# Designing a minibinder for a DUF7718 protein

The target is a DUF7718 domain-containing protein from Anaerolineae.

Target sequence: MAQLNAPEDKVCKTLAQETAFEVSLDLGVMMRVRFVRQRNRIISFVVQLECLIDNNWYPIIRYDTAHQFAHYDILRPDGTQDKRPMSVTDFNEALTYAQQDIKANFRYYRTRFEGWLNE

Starting binder sequence: MREYIRAIIESYREGNVERALEFLKELKEAFGLSREEMDDVVDELFDILLEIDPEAYAFLQKLTKYSEKLYEN

Here is the predicted structure of the unmutated complex.
């Protein structure tokens, strides 16, 4: 007798898996991505825009899932930050949104940061 | 089932996201996949594609979202 859908214990085989990579968006502009998943669900992530300004690499904006919710930090040259929740709360969607936002808007974020740096 | 998985991967690598999604739907229909079985397929695609191309996450997220829609009404 053949069993077409033999059960498997997927909980025992599910491990947290990490992916990390960097994308050069322009000269002196880098997006760093790290995420952890279990199967097809995102458990946590960090997506950070970094820019080379006056020979120094600065973190500009960071999307992450610290504190168990998706949010982003607006980073300032003086080391202060403004933490804001993301309107997208599903982590799988938030990870995509974060990358798309940075790819679309990094020039604006860089210019804003440069303005603060010159204050 | 392997043929469909291969076709999905090939469609992604050719830049044809919509064709890849069509193959996923055909796979579901051809094998009568339960939600749990579909999740296994999607998980396998994560394993394969992220090893080859870490930037494939955006496609994989679309594929995940589409797979969830196939079980909604």
């Amino acid at each position: 007798m053949a069993q077409l859908n033999a059960p498997e214990d997927k909980v025992c085989k599910t491990l947290a898996q990490e992916t990390a990579f960097e994308v050069s968006l322009d000269l002196g502009v880098m997006m760093r991505v790290r995420f952890v998943r279990q199967r097809n669900r995102i458990i946590s992530f960090v997506v950070q825009l970094e820019c080379l300004i006056d020979n120094n690499w600065y973190p500009i904006i960071r999307y992450d899932t610290a504190h168990q919710f998706a949010h982003y930090d607006i980073l300032r040259p003086d080391g202060t930050q403004d933490k804001r929740p993301m309107s997208v709360t599903d982590f799988n969607e938030a990870l995509t949104y974060a990358q798309q936002d940075i790819k679309a808007n990094f020039r604006y974020y860089r210019t804003r940061f440069e303005g603060w740096l010159n204050e | 089932m392997r043929e469909y998985i291969r076709a999905i991967i090939e469609s992604y690598r050719e830049g044809n996201v919509e064709r890849a999604l069509e193959f996923l739907k055909e796979l579901k229909e051809a094998f009568g996949l339960s939600r749990e079985e579909m999740d296994d397929v999607v998980d396998e695609l994560f394993d394969i594609l992220l090893e080859i191309d870490p930037e494939a996450y955006a496609f994989l997220q679309k594929l995940t979202k589409y797979s969830e829609k196939l079980y909604e009404n």

All structures and binding changes here are computer predictions, not laboratory measurements.

## Polar side chains on helices 3 and 4

What happens when Gln61, on the binder's helix 4, becomes Lys? The variant is predicted to bind far worse. Gln61 rests against the target's Asn92 and Glu93, and although Lys might seem a natural partner for Glu93, the binder can no longer be placed reliably. That leaves no contacts to explain the loss.

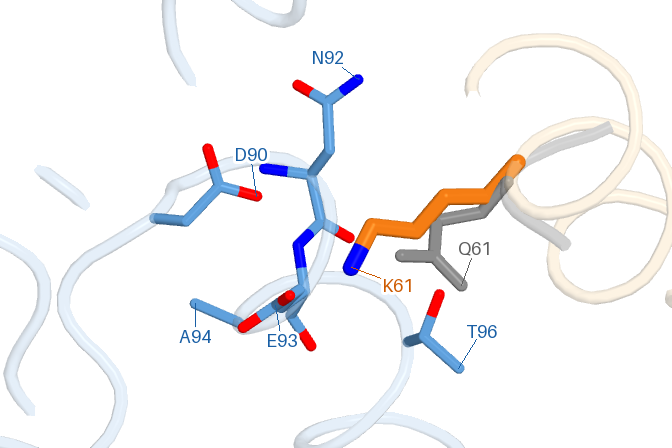
Gln61 to Lys near the target's Asn92, Glu93 and Thr96, with the old side chain in gray, the new one in orange and target residues in blue. Each close-up shows one of several predicted models, with close polar atoms joined by dashes; some don't hold up in repeat predictions, and the text doesn't count them.

Does mutating Glu36 to Gln, on the binder's helix 3, make a difference? Predicted binding is essentially unchanged. Glu36 only grazes the target's Lys10 and Arg39, and Gln still brushes Arg39. The negative charge apparently contributes little, and the parent sequence keeps Glu.

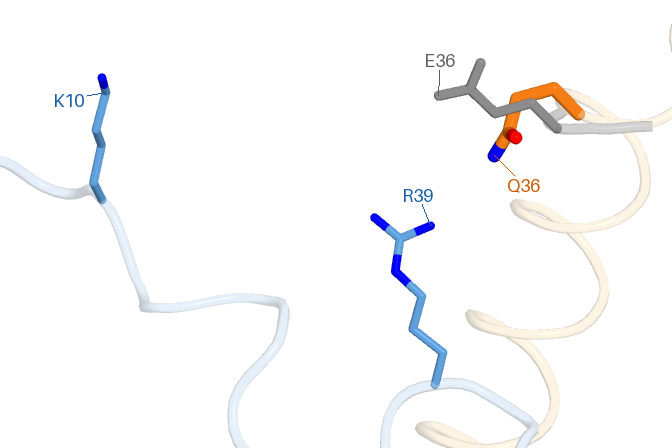
Glu36 to Gln, shown with the target's Lys10 and Arg39.

What about reversing that charge, with Glu36 to Lys? Again, predicted affinity stays about level. Lys makes no lasting contact with the target. Elsewhere, the binder's Glu55 loses its salt bridge to the target's Lys103, and Gln61 slips off the target's Glu93, as it also does with Gln36. Neither loss seems costly, and the parent sequence stays as it is.

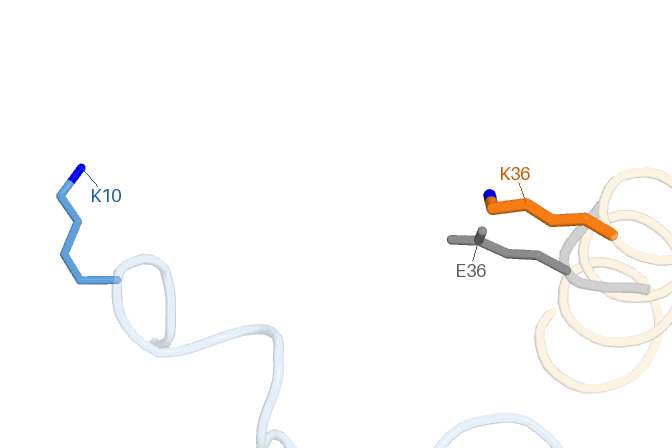
Glu36 to Lys, shown with the target's Lys10.

## Helix 4 and the target's helix

How does the binder respond to Tyr57 to Asp? This mutation is expected to hurt. The Tyr ring lies among the target's Phe35, Ile42, Asn92, Leu95 and Thr96, where strands meet a helix, and the residue hydrogen bonds to the Asn92 backbone. Asp retains only Phe35 and adds a hydrogen bond to the target's Gln99. A small, charged group is probably a poor filling for this largely hydrophobic site.

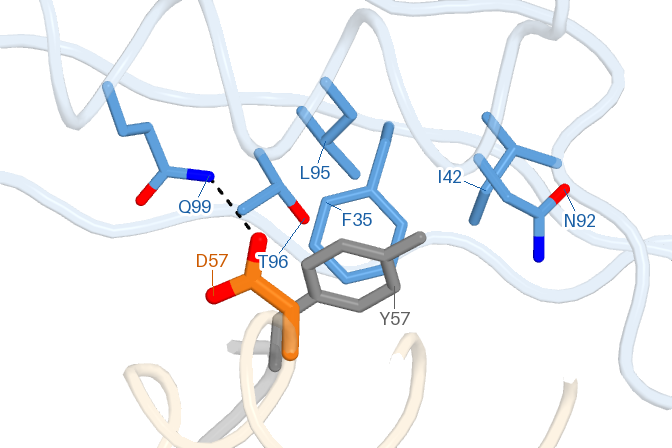
Tyr57 to Asp among the target's Phe35, Ile42, Asn92, Leu95, Thr96 and Gln99.

What does Gln61 to Asn do? Predicted binding is improved, and this variant becomes the parent sequence. Where Gln leans on the target's Asn92 and Glu93, Asn donates a hydrogen bond to Glu93. The binder's Lys65 also settles against Glu93, its existing salt bridge partner. Being one carbon shorter may put the amide at a better distance, which would fit the poor prediction for the longer Lys.

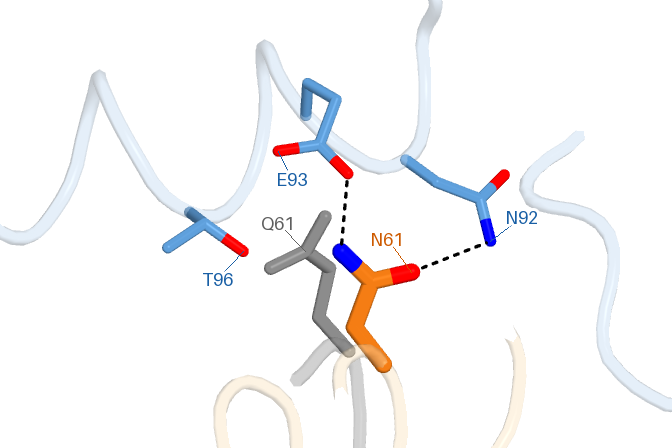
Gln61 to Asn beside the target's Asn92, Glu93 and Thr96.

## The loop and its flanking helices

What comes of pairing Asp43 to Asn, on helix 3, with Pro54 to Phe, in the following loop? Predicted affinity falls sharply. Asp43 forms salt bridges with the target's Arg37 and Arg39, whereas neutral Asn hydrogen bonds to Arg37 and merely lies against Arg39. Phe54 touches the target's Phe21 just as Pro does. Gains on helix 4, including a hydrogen bond from Asn61 to the target's Thr96, do not compensate. The cause could be the missing charge, the loss of proline's rigidity, or both.

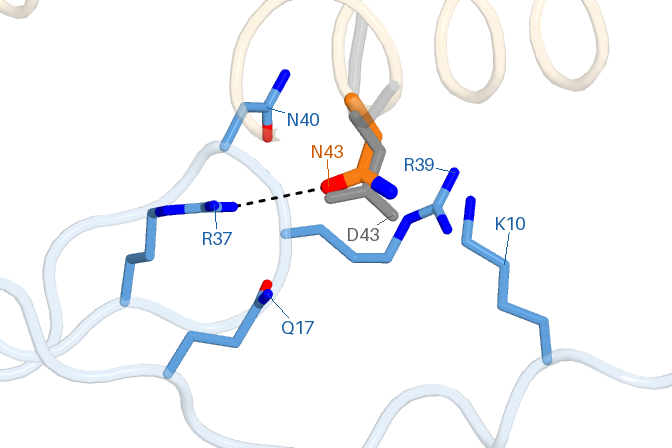
Asp43 to Asn near the target's Arg37, Arg39 and Asn40.

How does the binder fare with Glu55 to Arg in the loop and Lys65 to Arg on helix 4? It is predicted to bind much worse. Glu55 lies against the target's Phe21 and Val23 and pairs with Lys103. Arg55 keeps Phe21 and hydrogen bonds to the target's Glu22 backbone, but gives up Val23 and Lys103. Arg65 holds on to the target's Glu93 and adds a salt bridge to Asp90. Elsewhere, the binder's Asp47 and Thr64 lose touch with the target's Gln17 and Asn40, respectively. Position 55 looks the likelier culprit, though neither mutation is tested alone.

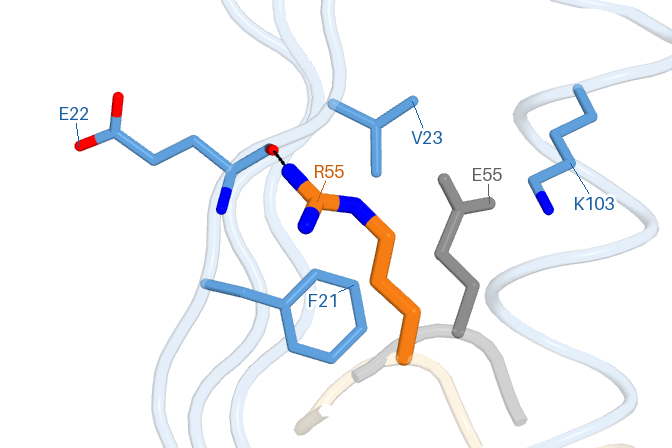
Glu55 to Arg, shown with the target's Phe21, Glu22, Val23 and Lys103.

And Ala58 to Ile, early in helix 4? The mutation is expected to help, and it joins Asn61 in the parent sequence. Ala hardly reaches the target's Thr96, while Ile fits against both Thr96 and Gln99, and the binder's Asn61 gains a hydrogen bond to Thr96. Even polar residues offer carbon surfaces to pack against, and the branched Ile probably fills a gap beside them.

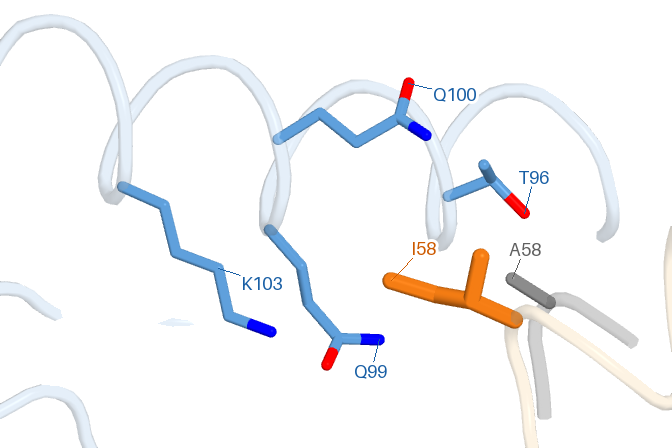
Ala58 to Ile facing the target's Thr96, Gln99, Gln100 and Lys103.

## Helix 3 and the target's strands

What is the effect of Phe46 to Tyr together with Leu50 to Ile? Predicted binding is greatly reduced. Tyr46 keeps the contacts that Phe makes with the target's Arg37 and Asn40. Leu50, however, sits against the target's Phe35 and Arg37, and Ile leaves both for Thr19. Branching closer to the backbone may keep Ile out of that niche, although the new hydroxyl at 46 could share the blame.

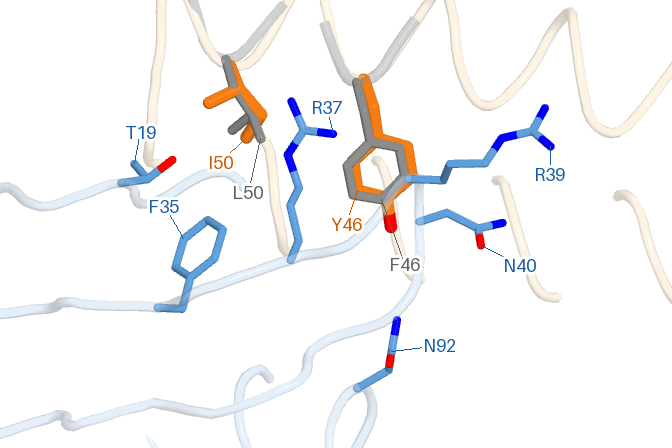
Phe46 to Tyr and Leu50 to Ile, with the target's Thr19, Phe35, Arg37 and Asn40.

What does Leu50 to Phe do on its own? Predicted affinity drops steeply. In place of Leu's fit against the target's Phe35 and Arg37, there is no trustworthy bound arrangement at all. The ring may simply be too bulky for the space.

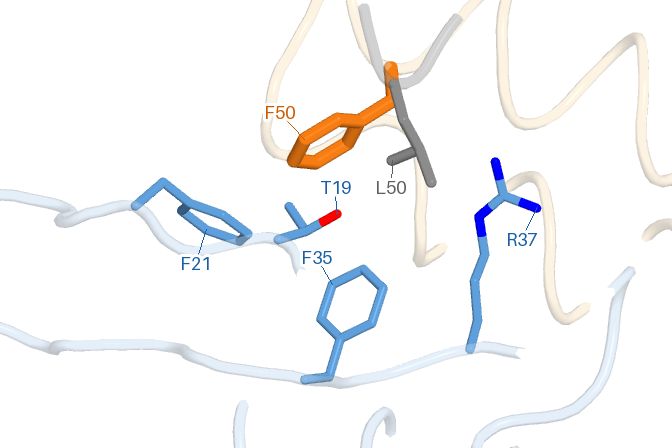
Leu50 to Phe beside the target's Thr19, Phe21, Phe35 and Arg37.

How does Val42 to His, further back on helix 3, turn out? This variant is predicted to bind worse. Both side chains touch the target's Asn40, so the contacts do not explain the result. A larger, more polar ring might disturb the binder's own packing.

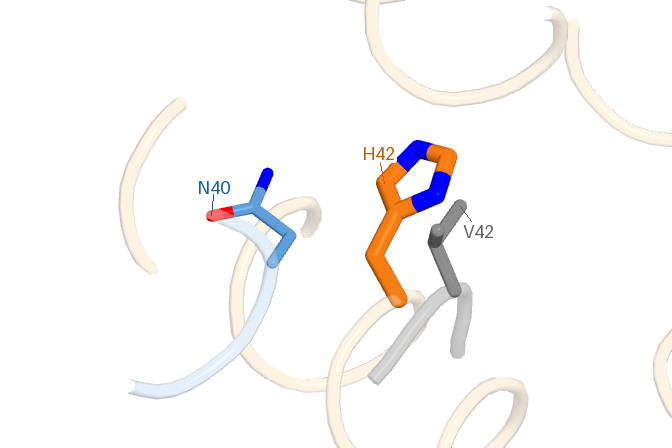
Val42 to His next to the target's Asn40.

## Across the binding face

What follows from Phe46 to Met on helix 3, combined with Ile58 to Leu on helix 4? Predicted binding is reduced. Met46 still meets the target's Arg37 and Asn40, and Leu58 still meets Thr96 and Gln99. With the partners unchanged, a subtler difference in shape may be responsible, and it cannot be assigned to either mutation.

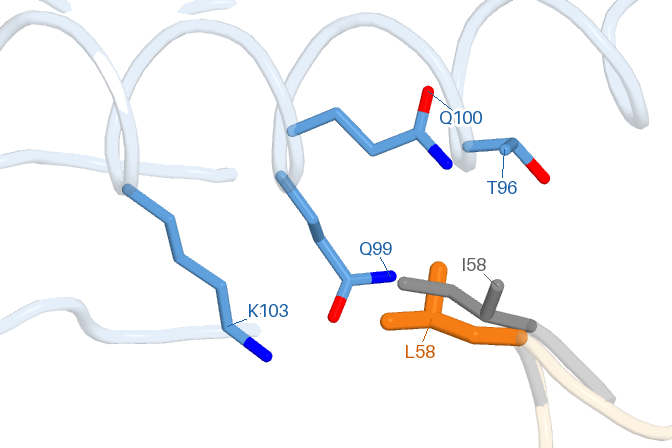
Ile58 to Leu facing the target's Thr96, Gln99, Gln100 and Lys103.

What about Asp39 to Thr on the binder's helix 3, along with Glu55 to Leu in the loop? The pair is expected to hurt badly. Asp and Thr both just skim the target's Arg39 and Asn40. In the current parent sequence, Glu55 touches the target's Phe21 and Val23 without the Lys103 salt bridge, and Leu keeps only Phe21. Arg55 loses Val23 too, which hints that this contact matters, but this variant also removes two negative charges near basic parts of the target.

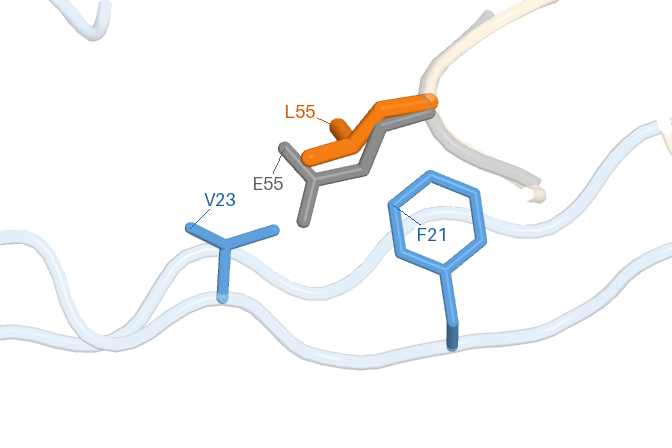
Glu55 to Leu beside the target's Phe21 and Val23.

How does Ile58 to Tyr compare with the parent sequence? Predicted affinity falls. Tyr stays against the target's Thr96 but loses Gln99. Since Ala also misses Gln99, the site seems to favor a medium-sized side chain over a very small one or a long, flat ring.

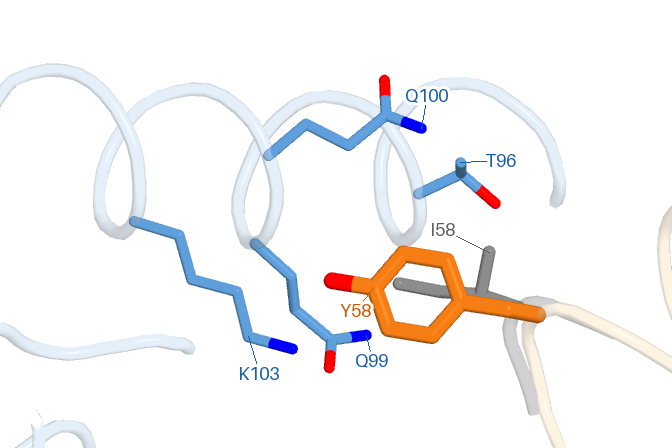
Ile58 to Tyr near the target's Thr96, Gln99, Gln100 and Lys103.

What happens with Leu50 to Ala? The variant is predicted to bind far worse. Ala removes most of the side chain that meets the target's Phe35 and Arg37, and the modelled binder finds no dependable position. Taken with the Phe and Ile variants, this suggests that the site is sensitive to both size and shape.

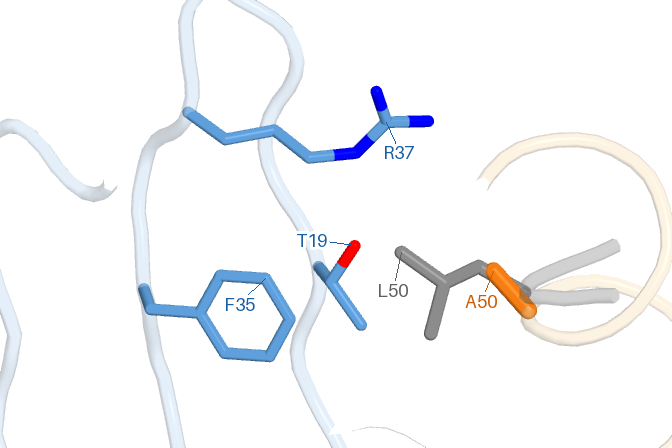
Leu50 to Ala, shown with the target's Thr19, Phe35 and Arg37.

What do Thr64 to Leu and Lys65 to Arg do together on helix 4? Predicted binding is improved, and both mutations are kept. Thr64 only brushes the target's Asn40, whereas Leu sits firmly against it, and the binder's Asp43 gains a hydrogen bond to Asn40. Lys65 pairs with the target's Glu93, and Arg's broader charged group bridges to Asp90 as well, despite approaching the target's like-charged Arg41. Either mutation could supply the gain. Arg65's presence here also strengthens the suspicion that Arg55 causes the earlier pair's predicted loss.

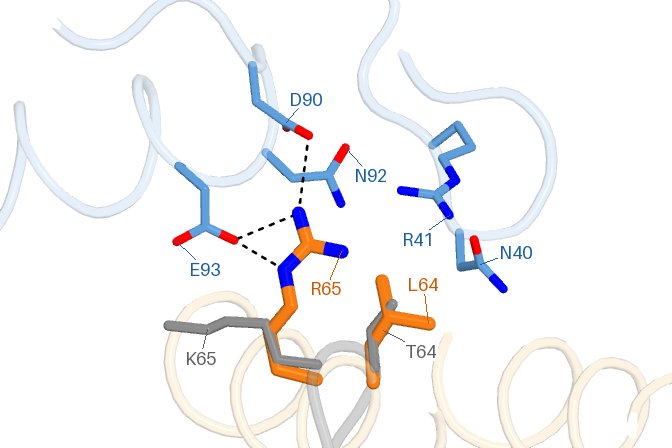
Thr64 to Leu and Lys65 to Arg, with the target's Asn40, Arg41, Asp90, Asn92 and Glu93.

## What this target wants from a binder

The best design carries Ala58 to Ile, Gln61 to Asn, Thr64 to Leu and Lys65 to Arg, all on helix 4. It is predicted to bind far better than the starting binder, with a confidently modelled interface.

Final binder sequence: MREYIRAIIESYREGNVERALEFLKELKEAFGLSREEMDDVVDELFDILLEIDPEAYIFLNKLLRYSEKLYEN

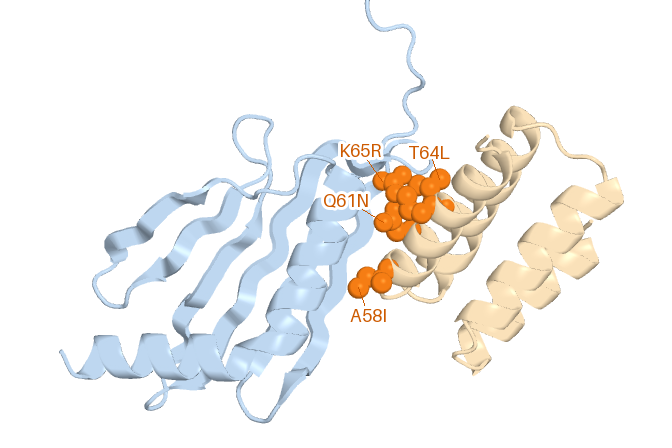
The final complex, with the target in pale blue, the binder in pale orange and side chains that differ from the start as orange spheres.

The predictions favor a closely fitted hydrophobic center: Leu50 against the target's Phe35 and Arg37, Tyr57 among its Phe35, Ile42 and Leu95, and Ile58 against its Thr96 and Gln99. Along helix 4 they favor a short amide, Asn61, which in the final model hydrogen bonds to the target's Asn92, Glu93 and Thr96. They also favor Leu64 and Arg65 as a pair, with Leu against the target's Asn40 and Arg bridging its Asp90 and Glu93.

Around that center, the best model keeps acids facing the target's arginines: Asp43 by Arg39, Asp47 paired with Arg37, and Glu68 with Arg41. It also keeps Phe46 against the target's Arg37 and Asn40, and Pro54 and Glu55 over its Phe21. Support for these choices is less direct, since each is either untested or changed only alongside another mutation. The binder's position 36 tolerates a negative, neutral or positive side chain.

The predictions argue most strongly against Ala or Phe at the binder's position 50 and Lys at 61, and they also disfavor Asp at 57, Tyr at 58 and His at 42. A nearby opposite charge or a larger hydrophobic group is not enough by itself, because the side chain's length and shape appear to matter as well.